# Antibody variants against a predicted nucleotidyltransferase

The target is a predicted nucleotidyltransferase from Actinomycetaceae.

Target sequence: MPASLSCVLVGIAAEKIPSLEQLQAAEEDIRDAIKNHKGTGQFWVFGSVARGEATSSSDYDLLVEFLPGASYFNLTALEIQLSEMLGHRVDVMSSKSEGYAADHARSQAVSVDHDRSF

Starting antibody Fv, with each chain numbered sequentially: VH: EVQLVQSGAEVKKPGASVKVSCKASGYTFYDSAIHWVRQAPGQGLEWIGGIITEYGITKYRQKFQGRVTMTADTSTSTVYMELSSLRSEDTAVYYCARAVEQYDSSGIAIFADVWGQGTLVTVSS VL: DVQVTQSPSSLSASVGDRVTITCRSSQSVLDSDGLSSLSWYLHKPGKAPQLLIYEISNRASGVPDRFSGSGSGTDFTLTISSLQPEDFATYYCMQQRGFTLTFGQGTKVEIK

Computed backbone of the complex, before any changes:
Amino acid sequence: MPASLSCVLVGIAAEKIPSLEQLQAAEEDIRDAIKNHKGTGQFWVFGSVARGEATSSSDYDLLVEFLPGASYFNLTALEIQLSEMLGHRVDVMSSKSEGYAADHARSQAVSVDHDRSF
Amino acid sequence: EVQLVQSGAEVKKPGASVKVSCKASGYTFYDSAIHWVRQAPGQGLEWIGGIITEYGITKYRQKFQGRVTMTADTSTSTVYMELSSLRSEDTAVYYCARAVEQYDSSGIAIFADVWGQGTLVTVSS
Amino acid sequence: DVQVTQSPSSLSASVGDRVTITCRSSQSVLDSDGLSSLSWYLHKPGKAPQLLIYEISNRASGVPDRFSGSGSGTDFTLTISSLQPEDFATYYCMQQRGFTLTFGQGTKVEIK
């Protein structure tokens, strides 16, 4: 399997950049994954994708609402599954986390669903 | 009593594969993760990867990606680590360790509280 | 990638000595939104590693009070206040960051 030919084909298709559009296209699958990992299905986007500043090396940064009793292993399993699904690293933060970083994330968080239906 | 009991020592030739088992008892297997850590002669501890046993979801250190596979069998409370394309530098004692979480106001601490006895894998021609 | 460096790599000490081992990480535990922690392990030849300290300063069950941990951010210390014969071993710090574990290179404590 020639690695150089694979690189040329990927270069022709242009590198994917994390985007709200990809998240919208996968919205139902993302909500299902969240529910399978002790989440409510509710999530929001923050970070460079939310600001429209993502590059090909950017991560998805998601706030996720978890049910009571969720553990770190639920959060970690979700991150791994979503990263494989989306083809980019996904960092998950609980929407109920405390601290400066969480407050900052919530202040910039955007939804992917309802406003785009119009 | 929480215990992790590993399979016995293995001697392998370069290019072969080895599959080491880690049987857990004394706790709820489904609610944990198992990490694999090795120590080669004269070296320190090296993380290989881990598996979240409820989901069978794995993450491997980049160095081992493509050569290691971890699986869990919840019916026997056993985790397996298979390492393929063995080289002499893969000679090591391989440990499984249970990862547990401690939740508090500052966050979540994850640490390896119980370790298996170790499995010596020797790769030699 | 996280790098974790211990100091010293080895030391010689006598029973009753105070021993201090330091651990420095390239990634602060404070930058991970509560998803990073540091722990300490004891490892003797032919034995499994044994948890000593978790979450920087908490002694694991059954660990004598002569063992203590401290630190924050990138710099951490394990102290053995009065070394005992059973304490001659190699000590490792380990930083957990997400699901990834990174061990220091170890500090061998030998009898003088």

All structures and outcomes here are computed predictions, and none has been tested by experiment.

## Step 1: Heavy-chain Ala33Pro

Heavy-chain Ala33, in CDR-H1, rests against target Phe73. All told, the Ala33Pro variant is predicted to bind more strongly, and it becomes the working design.

Proline keeps that contact while its surroundings adjust. Heavy-chain Glu54 gains a hydrogen bond to target Asn74, as does light-chain Gln96 to target Tyr72. Target Phe73 exchanges packing with light-chain Phe99 for packing with heavy-chain Glu101. The rigid proline ring may settle the loops into a closer fit.

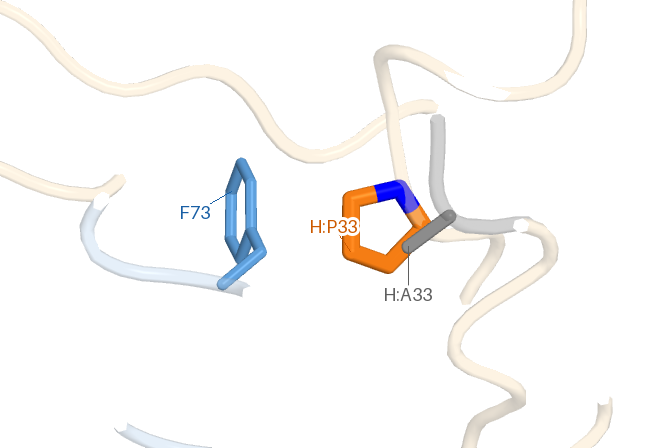
Heavy-chain Ala33Pro beside target Phe73, with the old side chain gray, the new one orange and target residues blue. These views use one predicted model apiece and draw its polar contacts as dashes; the description keeps to bonds found in a majority of the models.

## Step 2: Heavy-chain Pro33Val

Valine replaces heavy-chain Pro33, which touches target Phe73. As far as predicted binding goes, Pro33Val is highly detrimental, so proline stays.

The variant cannot be placed reliably on the target. Valine is also small and nonpolar, which suggests that proline's shape or backbone constraint matters more than hydrophobicity.

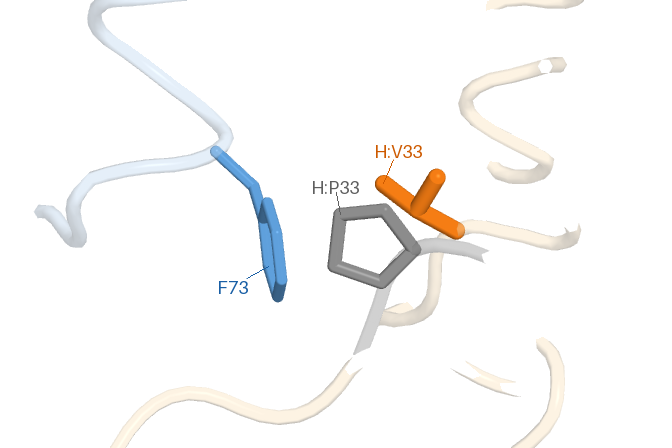
Heavy-chain Pro33Val beside target Phe73.

## Step 3: Light-chain Phe99Ser

Light-chain Phe99, in CDR-L3, only grazes target Tyr72, Thr76 and Ile80. Phe99Ser is expected to weaken binding greatly and is dropped.

No dependable complex emerges. Despite its faint contacts, the ring may fill space or support the loop in a way that little serine cannot.

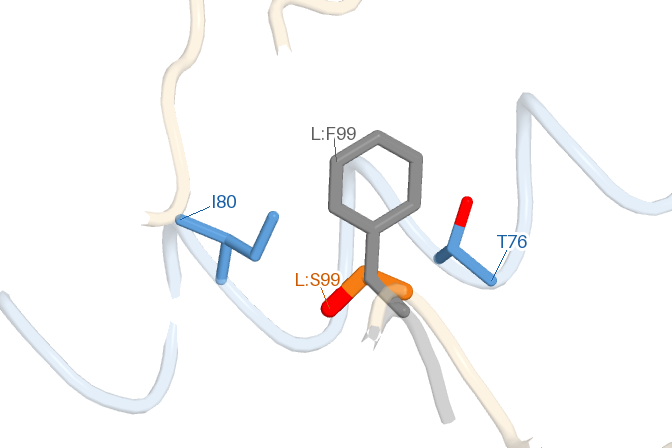
Light-chain Phe99Ser with target Thr76 and Ile80.

## Step 4: Heavy-chain Lys59Tyr

Heavy-chain Lys59, in CDR-H2, lies against target Ile80. As a result of Lys59Tyr, predicted affinity is lost, and lysine is retained.

The variant's binding geometry is uncertain. Lysine's flexible hydrocarbon stem may follow the isoleucine's surface better than a stiff ring does.

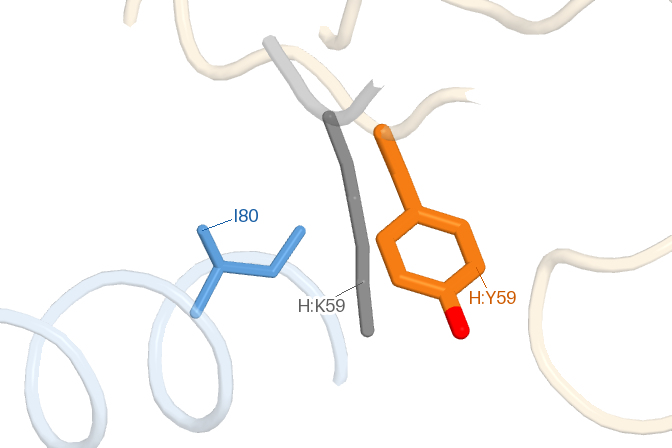
Heavy-chain Lys59Tyr beside target Ile80.

## Step 5: Heavy-chain Ile108Ser

Heavy-chain Ile108, in CDR-H3, leans on target Tyr72. All told, the Ile108Ser variant is modelled to bind about as well, and it is not carried forward.

Serine hardly reaches the tyrosine, while the backbone of light-chain Leu35 gains a hydrogen bond to it. Either the lost packing matters little or the new bond offsets it.

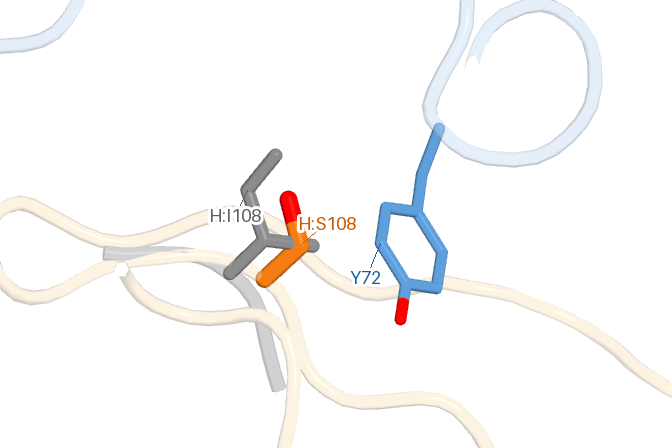
Heavy-chain Ile108Ser beside target Tyr72.

## Step 6: Light-chain Phe99Gln

Glutamine replaces light-chain Phe99, which skims target Tyr72, Thr76 and Ile80. As far as predicted binding goes, Phe99Gln is roughly neutral, so phenylalanine stays.

Glutamine packs against target Thr76 and Ile80 and hydrogen-bonds to the threonine. Target Tyr72 switches its hydrogen bond from light-chain Gln96 to the backbone of light-chain Leu35. An aromatic ring thus seems dispensable if its replacement has enough reach and finds a polar partner.

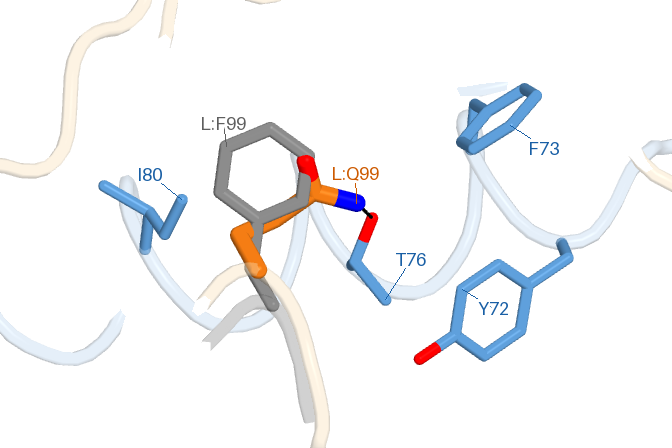
Light-chain Phe99Gln with target Tyr72, Phe73, Thr76 and Ile80.

## Step 7: Heavy-chain Val100Pro

Heavy-chain Val100, in CDR-H3, makes marginal contact with target Phe73. Val100Pro is expected to weaken binding severely and is discarded.

The prediction gives no trustworthy arrangement. Proline removes a backbone NH and restricts backbone angles, which may distort the loop right beside heavy-chain Glu101, a direct contact with the target.

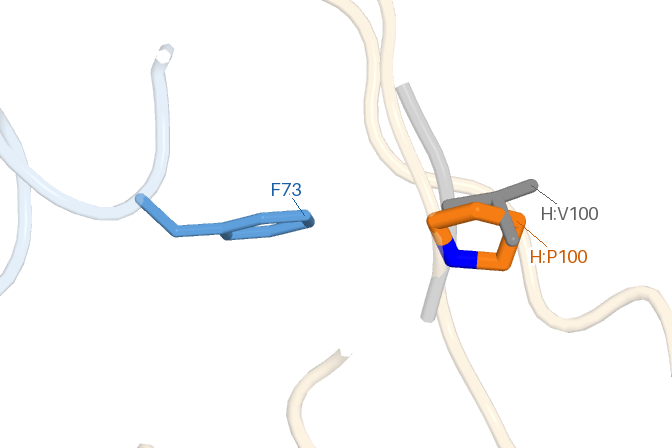
Heavy-chain Val100Pro overlaid on the earlier design's pose, with target Phe73.

## Step 8: Light-chain Phe99Tyr

This mutation adds a hydroxyl to light-chain Phe99, at the fringe of target Tyr72, Thr76 and Ile80. As a result of Phe99Tyr, much predicted affinity is lost, and the working design stands.

With no reliable placement, the cause is unclear. The hydroxyl may crowd its neighbors or lack a hydrogen-bond partner.

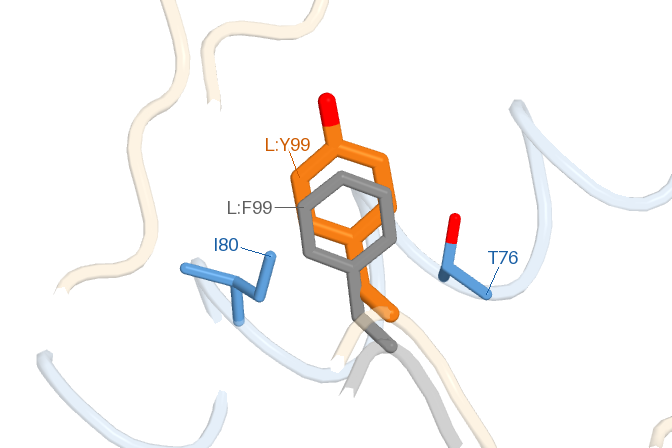
Light-chain Phe99Tyr with target Thr76 and Ile80.

## Step 9: Heavy-chain Ile57Val

Heavy-chain Ile57, in CDR-H2, sits against Ala77 and Ile80 on a target helix. All told, the Ile57Val variant is predicted to bind more strongly, and the mutation joins heavy-chain Ala33Pro in the working design.

Valine touches the same residues, while heavy-chain Ala99 loses its packing against target Phe73. These contacts do not explain the gain, though a slightly smaller side chain may fit the helix more easily.

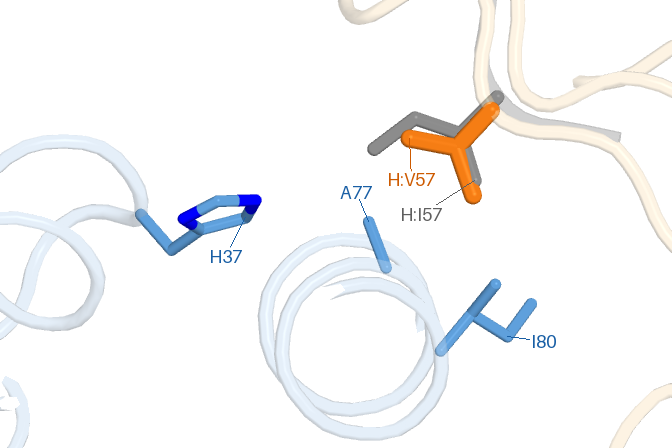
Heavy-chain Ile57Val with target His37, Ala77 and Ile80.

## Step 10: Light-chain Asp33Leu

Light-chain Asp33, in CDR-L1, just brushes target Ala101. As far as computed binding goes, Asp33Leu is about neutral and is not adopted.

Leucine meets target Phe46 and Met93, and heavy-chain Ala99 regains target Phe73. However, heavy-chain Val57 leaves target Ala77, heavy-chain Tyr103 loses its hydrogen bond to the target Tyr72 backbone, and light-chain Arg97 approaches the similarly charged target Arg89. The gains and costs plausibly cancel.

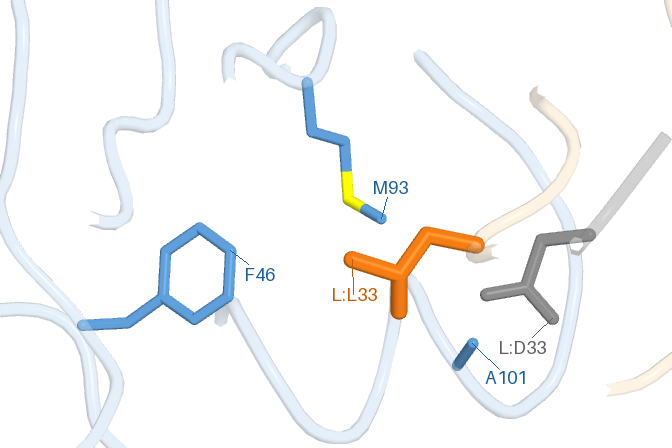
Light-chain Asp33Leu with target Phe46, Met93 and Ala101.

## Step 11: Heavy-chain Glu101Lys

Heavy-chain Glu101, in CDR-H3, lies along target Ser71, Tyr72 and Phe73 and hydrogen-bonds to the tyrosine's backbone. Glu101Lys is expected to weaken binding sharply, so glutamate remains.

No convincing complex is found. A carboxylate can accept a hydrogen bond from a backbone NH, whereas lysine's charged amine cannot, so the mutation probably removes an anchor.

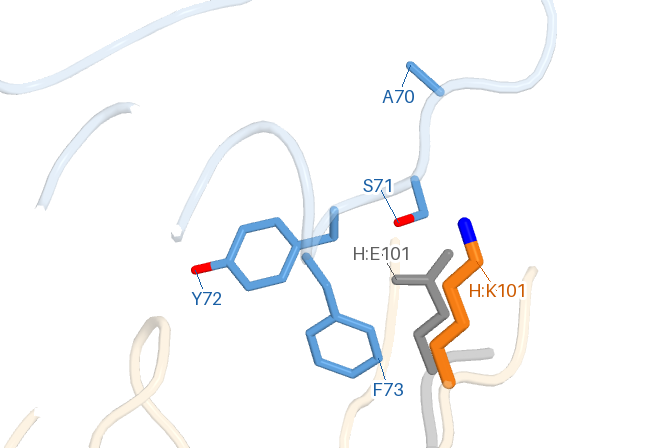
Heavy-chain Glu101Lys overlaid on the earlier design's pose, with target Ala70, Ser71, Tyr72 and Phe73.

## Step 12: Heavy-chain Val57Trp

Tryptophan replaces heavy-chain Val57, which contacts target Ala77 and Ile80. As a result of Val57Trp, predicted affinity falls steeply, and valine is kept.

The variant has no well-defined position on the target. Since valine also outperforms isoleucine, space against this helix is probably tight.

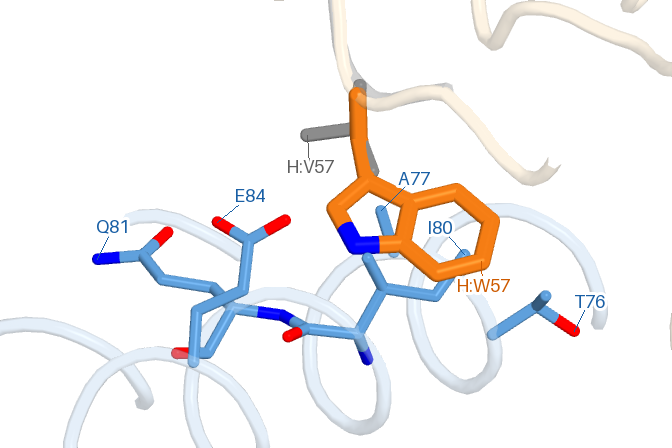
Heavy-chain Val57Trp overlaid on the earlier design's pose, with target Thr76, Ala77, Ile80, Gln81 and Glu84.

## Step 13: Light-chain Phe99Thr

In the current working design, light-chain Phe99 rests on target Thr76. All told, the Phe99Thr variant is predicted to bind far more weakly and is set aside.

Its contacts cannot be assigned with confidence. Threonine may be too short to fill the space that phenylalanine or glutamine occupies.

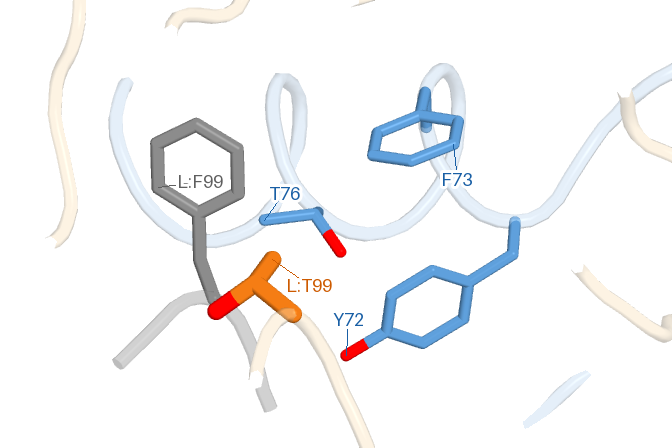
Light-chain Phe99Thr with target Tyr72, Phe73 and Thr76.

## Step 14: Heavy-chain Pro33Phe

Phenylalanine replaces heavy-chain Pro33, opposite target Phe73. As far as predicted binding goes, Pro33Phe is strongly detrimental, and proline stays.

The complex is again uncertain. Aromatic rings can pack well together, but this position seems to need a compact residue, with even valine fitting poorly.

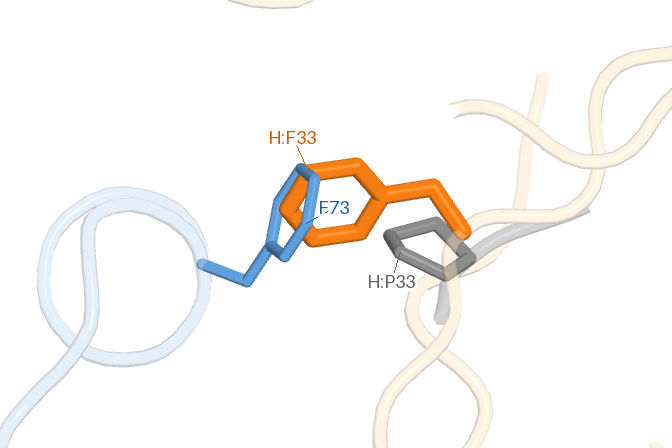
Heavy-chain Pro33Phe overlaid on the earlier design's pose, with target Phe73.

## Step 15: Light-chain Phe99Ser

Serine again replaces light-chain Phe99, now with heavy-chain Val57 present and the old ring against target Thr76. Phe99Ser is expected to weaken binding greatly and is rejected.

As before, no reliable arrangement results, supporting the idea that short polar side chains leave this site underfilled.

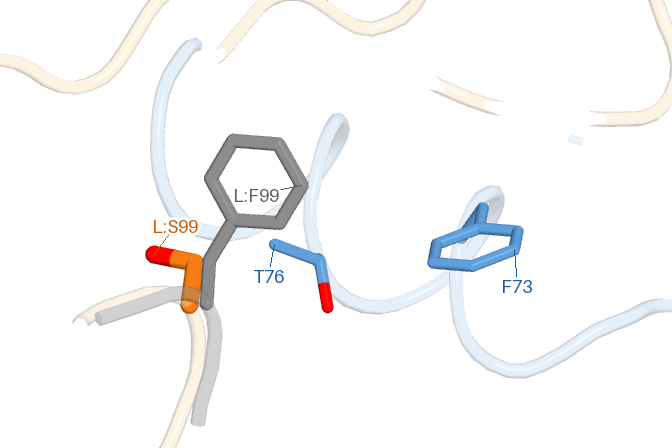
Light-chain Phe99Ser overlaid on the earlier design's pose, with target Phe73 and Thr76.

## Step 16: Light-chain Phe99Tyr

Tyrosine also returns in this background, replacing light-chain Phe99 where it meets target Thr76. As a result of Phe99Tyr, predicted affinity is lost, though less heavily than in step 8, and phenylalanine stays.

This time tyrosine is modelled against target Phe73 and Thr76. That packing does not explain the loss, but the hydroxyl finds no hydrogen bond on the target and may be costly to bury.

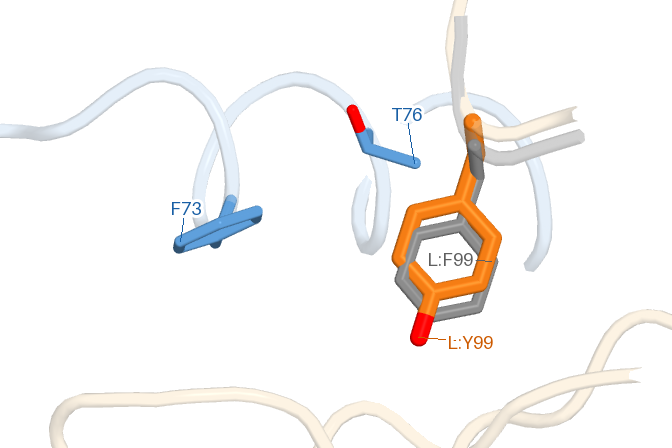
Light-chain Phe99Tyr with target Phe73 and Thr76.

## Step 17: Light-chain Gly98Arg

Light-chain Gly98, in CDR-L3, has only glancing contact with target Tyr72. All told, the Gly98Arg variant is predicted to bind far more strongly, and it becomes the working design.

Arginine packs against target Glu79 and Asp91 and forms salt bridges with them, while its backbone hydrogen-bonds to target Tyr72. Heavy-chain Ala99 regains target Phe73, and heavy-chain Tyr103 loses its bond to the target Tyr72 backbone. Light-chain Arg97 and Arg98 both sit near target Arg89, but pairing with the acidic residues probably outweighs that repulsion.

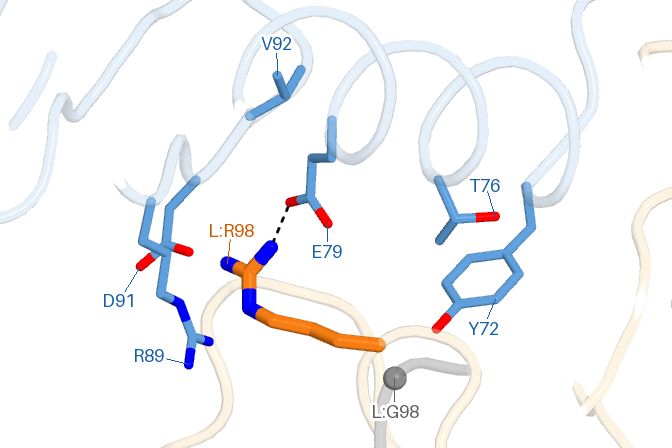
Light-chain Gly98Arg with target Tyr72, Thr76, Glu79, Arg89, Asp91 and Val92.

## The final design

The best design combines heavy-chain Ala33Pro/Ile57Val with light-chain Gly98Arg. It is predicted to bind far better than the start, and its interface is modelled with confidence.

Final sequence: VH: EVQLVQSGAEVKKPGASVKVSCKASGYTFYDSPIHWVRQAPGQGLEWIGGIITEYGVTKYRQKFQGRVTMTADTSTSTVYMELSSLRSEDTAVYYCARAVEQYDSSGIAIFADVWGQGTLVTVSS VL: DVQVTQSPSSLSASVGDRVTITCRSSQSVLDSDGLSSLSWYLHKPGKAPQLLIYEISNRASGVPDRFSGSGSGTDFTLTISSLQPEDFATYYCMQQRRFTLTFGQGTKVEIK

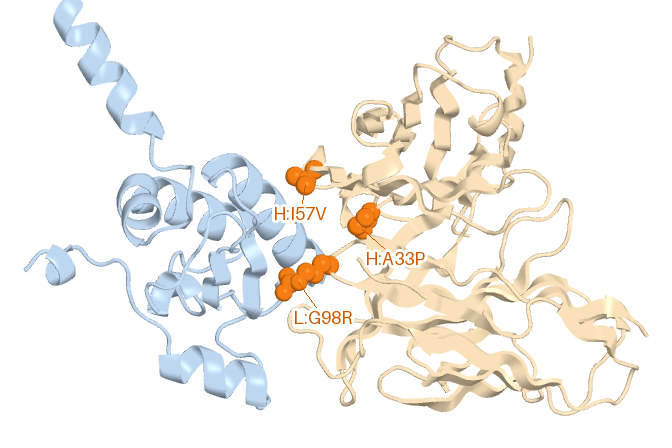
The final complex, with the target pale blue, the binder pale orange and side chains that differ from the start as orange spheres.

## What this target wants from a binder

The predictions favor enclosing target Tyr72 and Phe73 with nonpolar packing and hydrogen bonds. Compact proline does best at heavy-chain position 33, and heavy-chain Glu101 provides an acceptor for the target backbone. Heavy-chain Ile110 and light-chain Leu35 and Gln96 also line this patch, though they are never varied.

Along the target helix around Ile80, the predictions prefer small, nonpolar valine at heavy-chain position 57 and flexible lysine over tyrosine at 59. On the light chain, they favor a long, positive arginine at position 98 to reach target Glu79 and Asp91, with phenylalanine or glutamine at light-chain position 99. Heavy-chain position 108 and light-chain position 33 each tolerate the one mutation tried.

On the heavy chain, the predictions argue against valine or phenylalanine at 33, tryptophan at 57, proline at 100 and charge reversal at 101. At light-chain position 99, they disfavor serine, threonine and tyrosine, a reminder that a residue with faint target contacts is not necessarily free to change.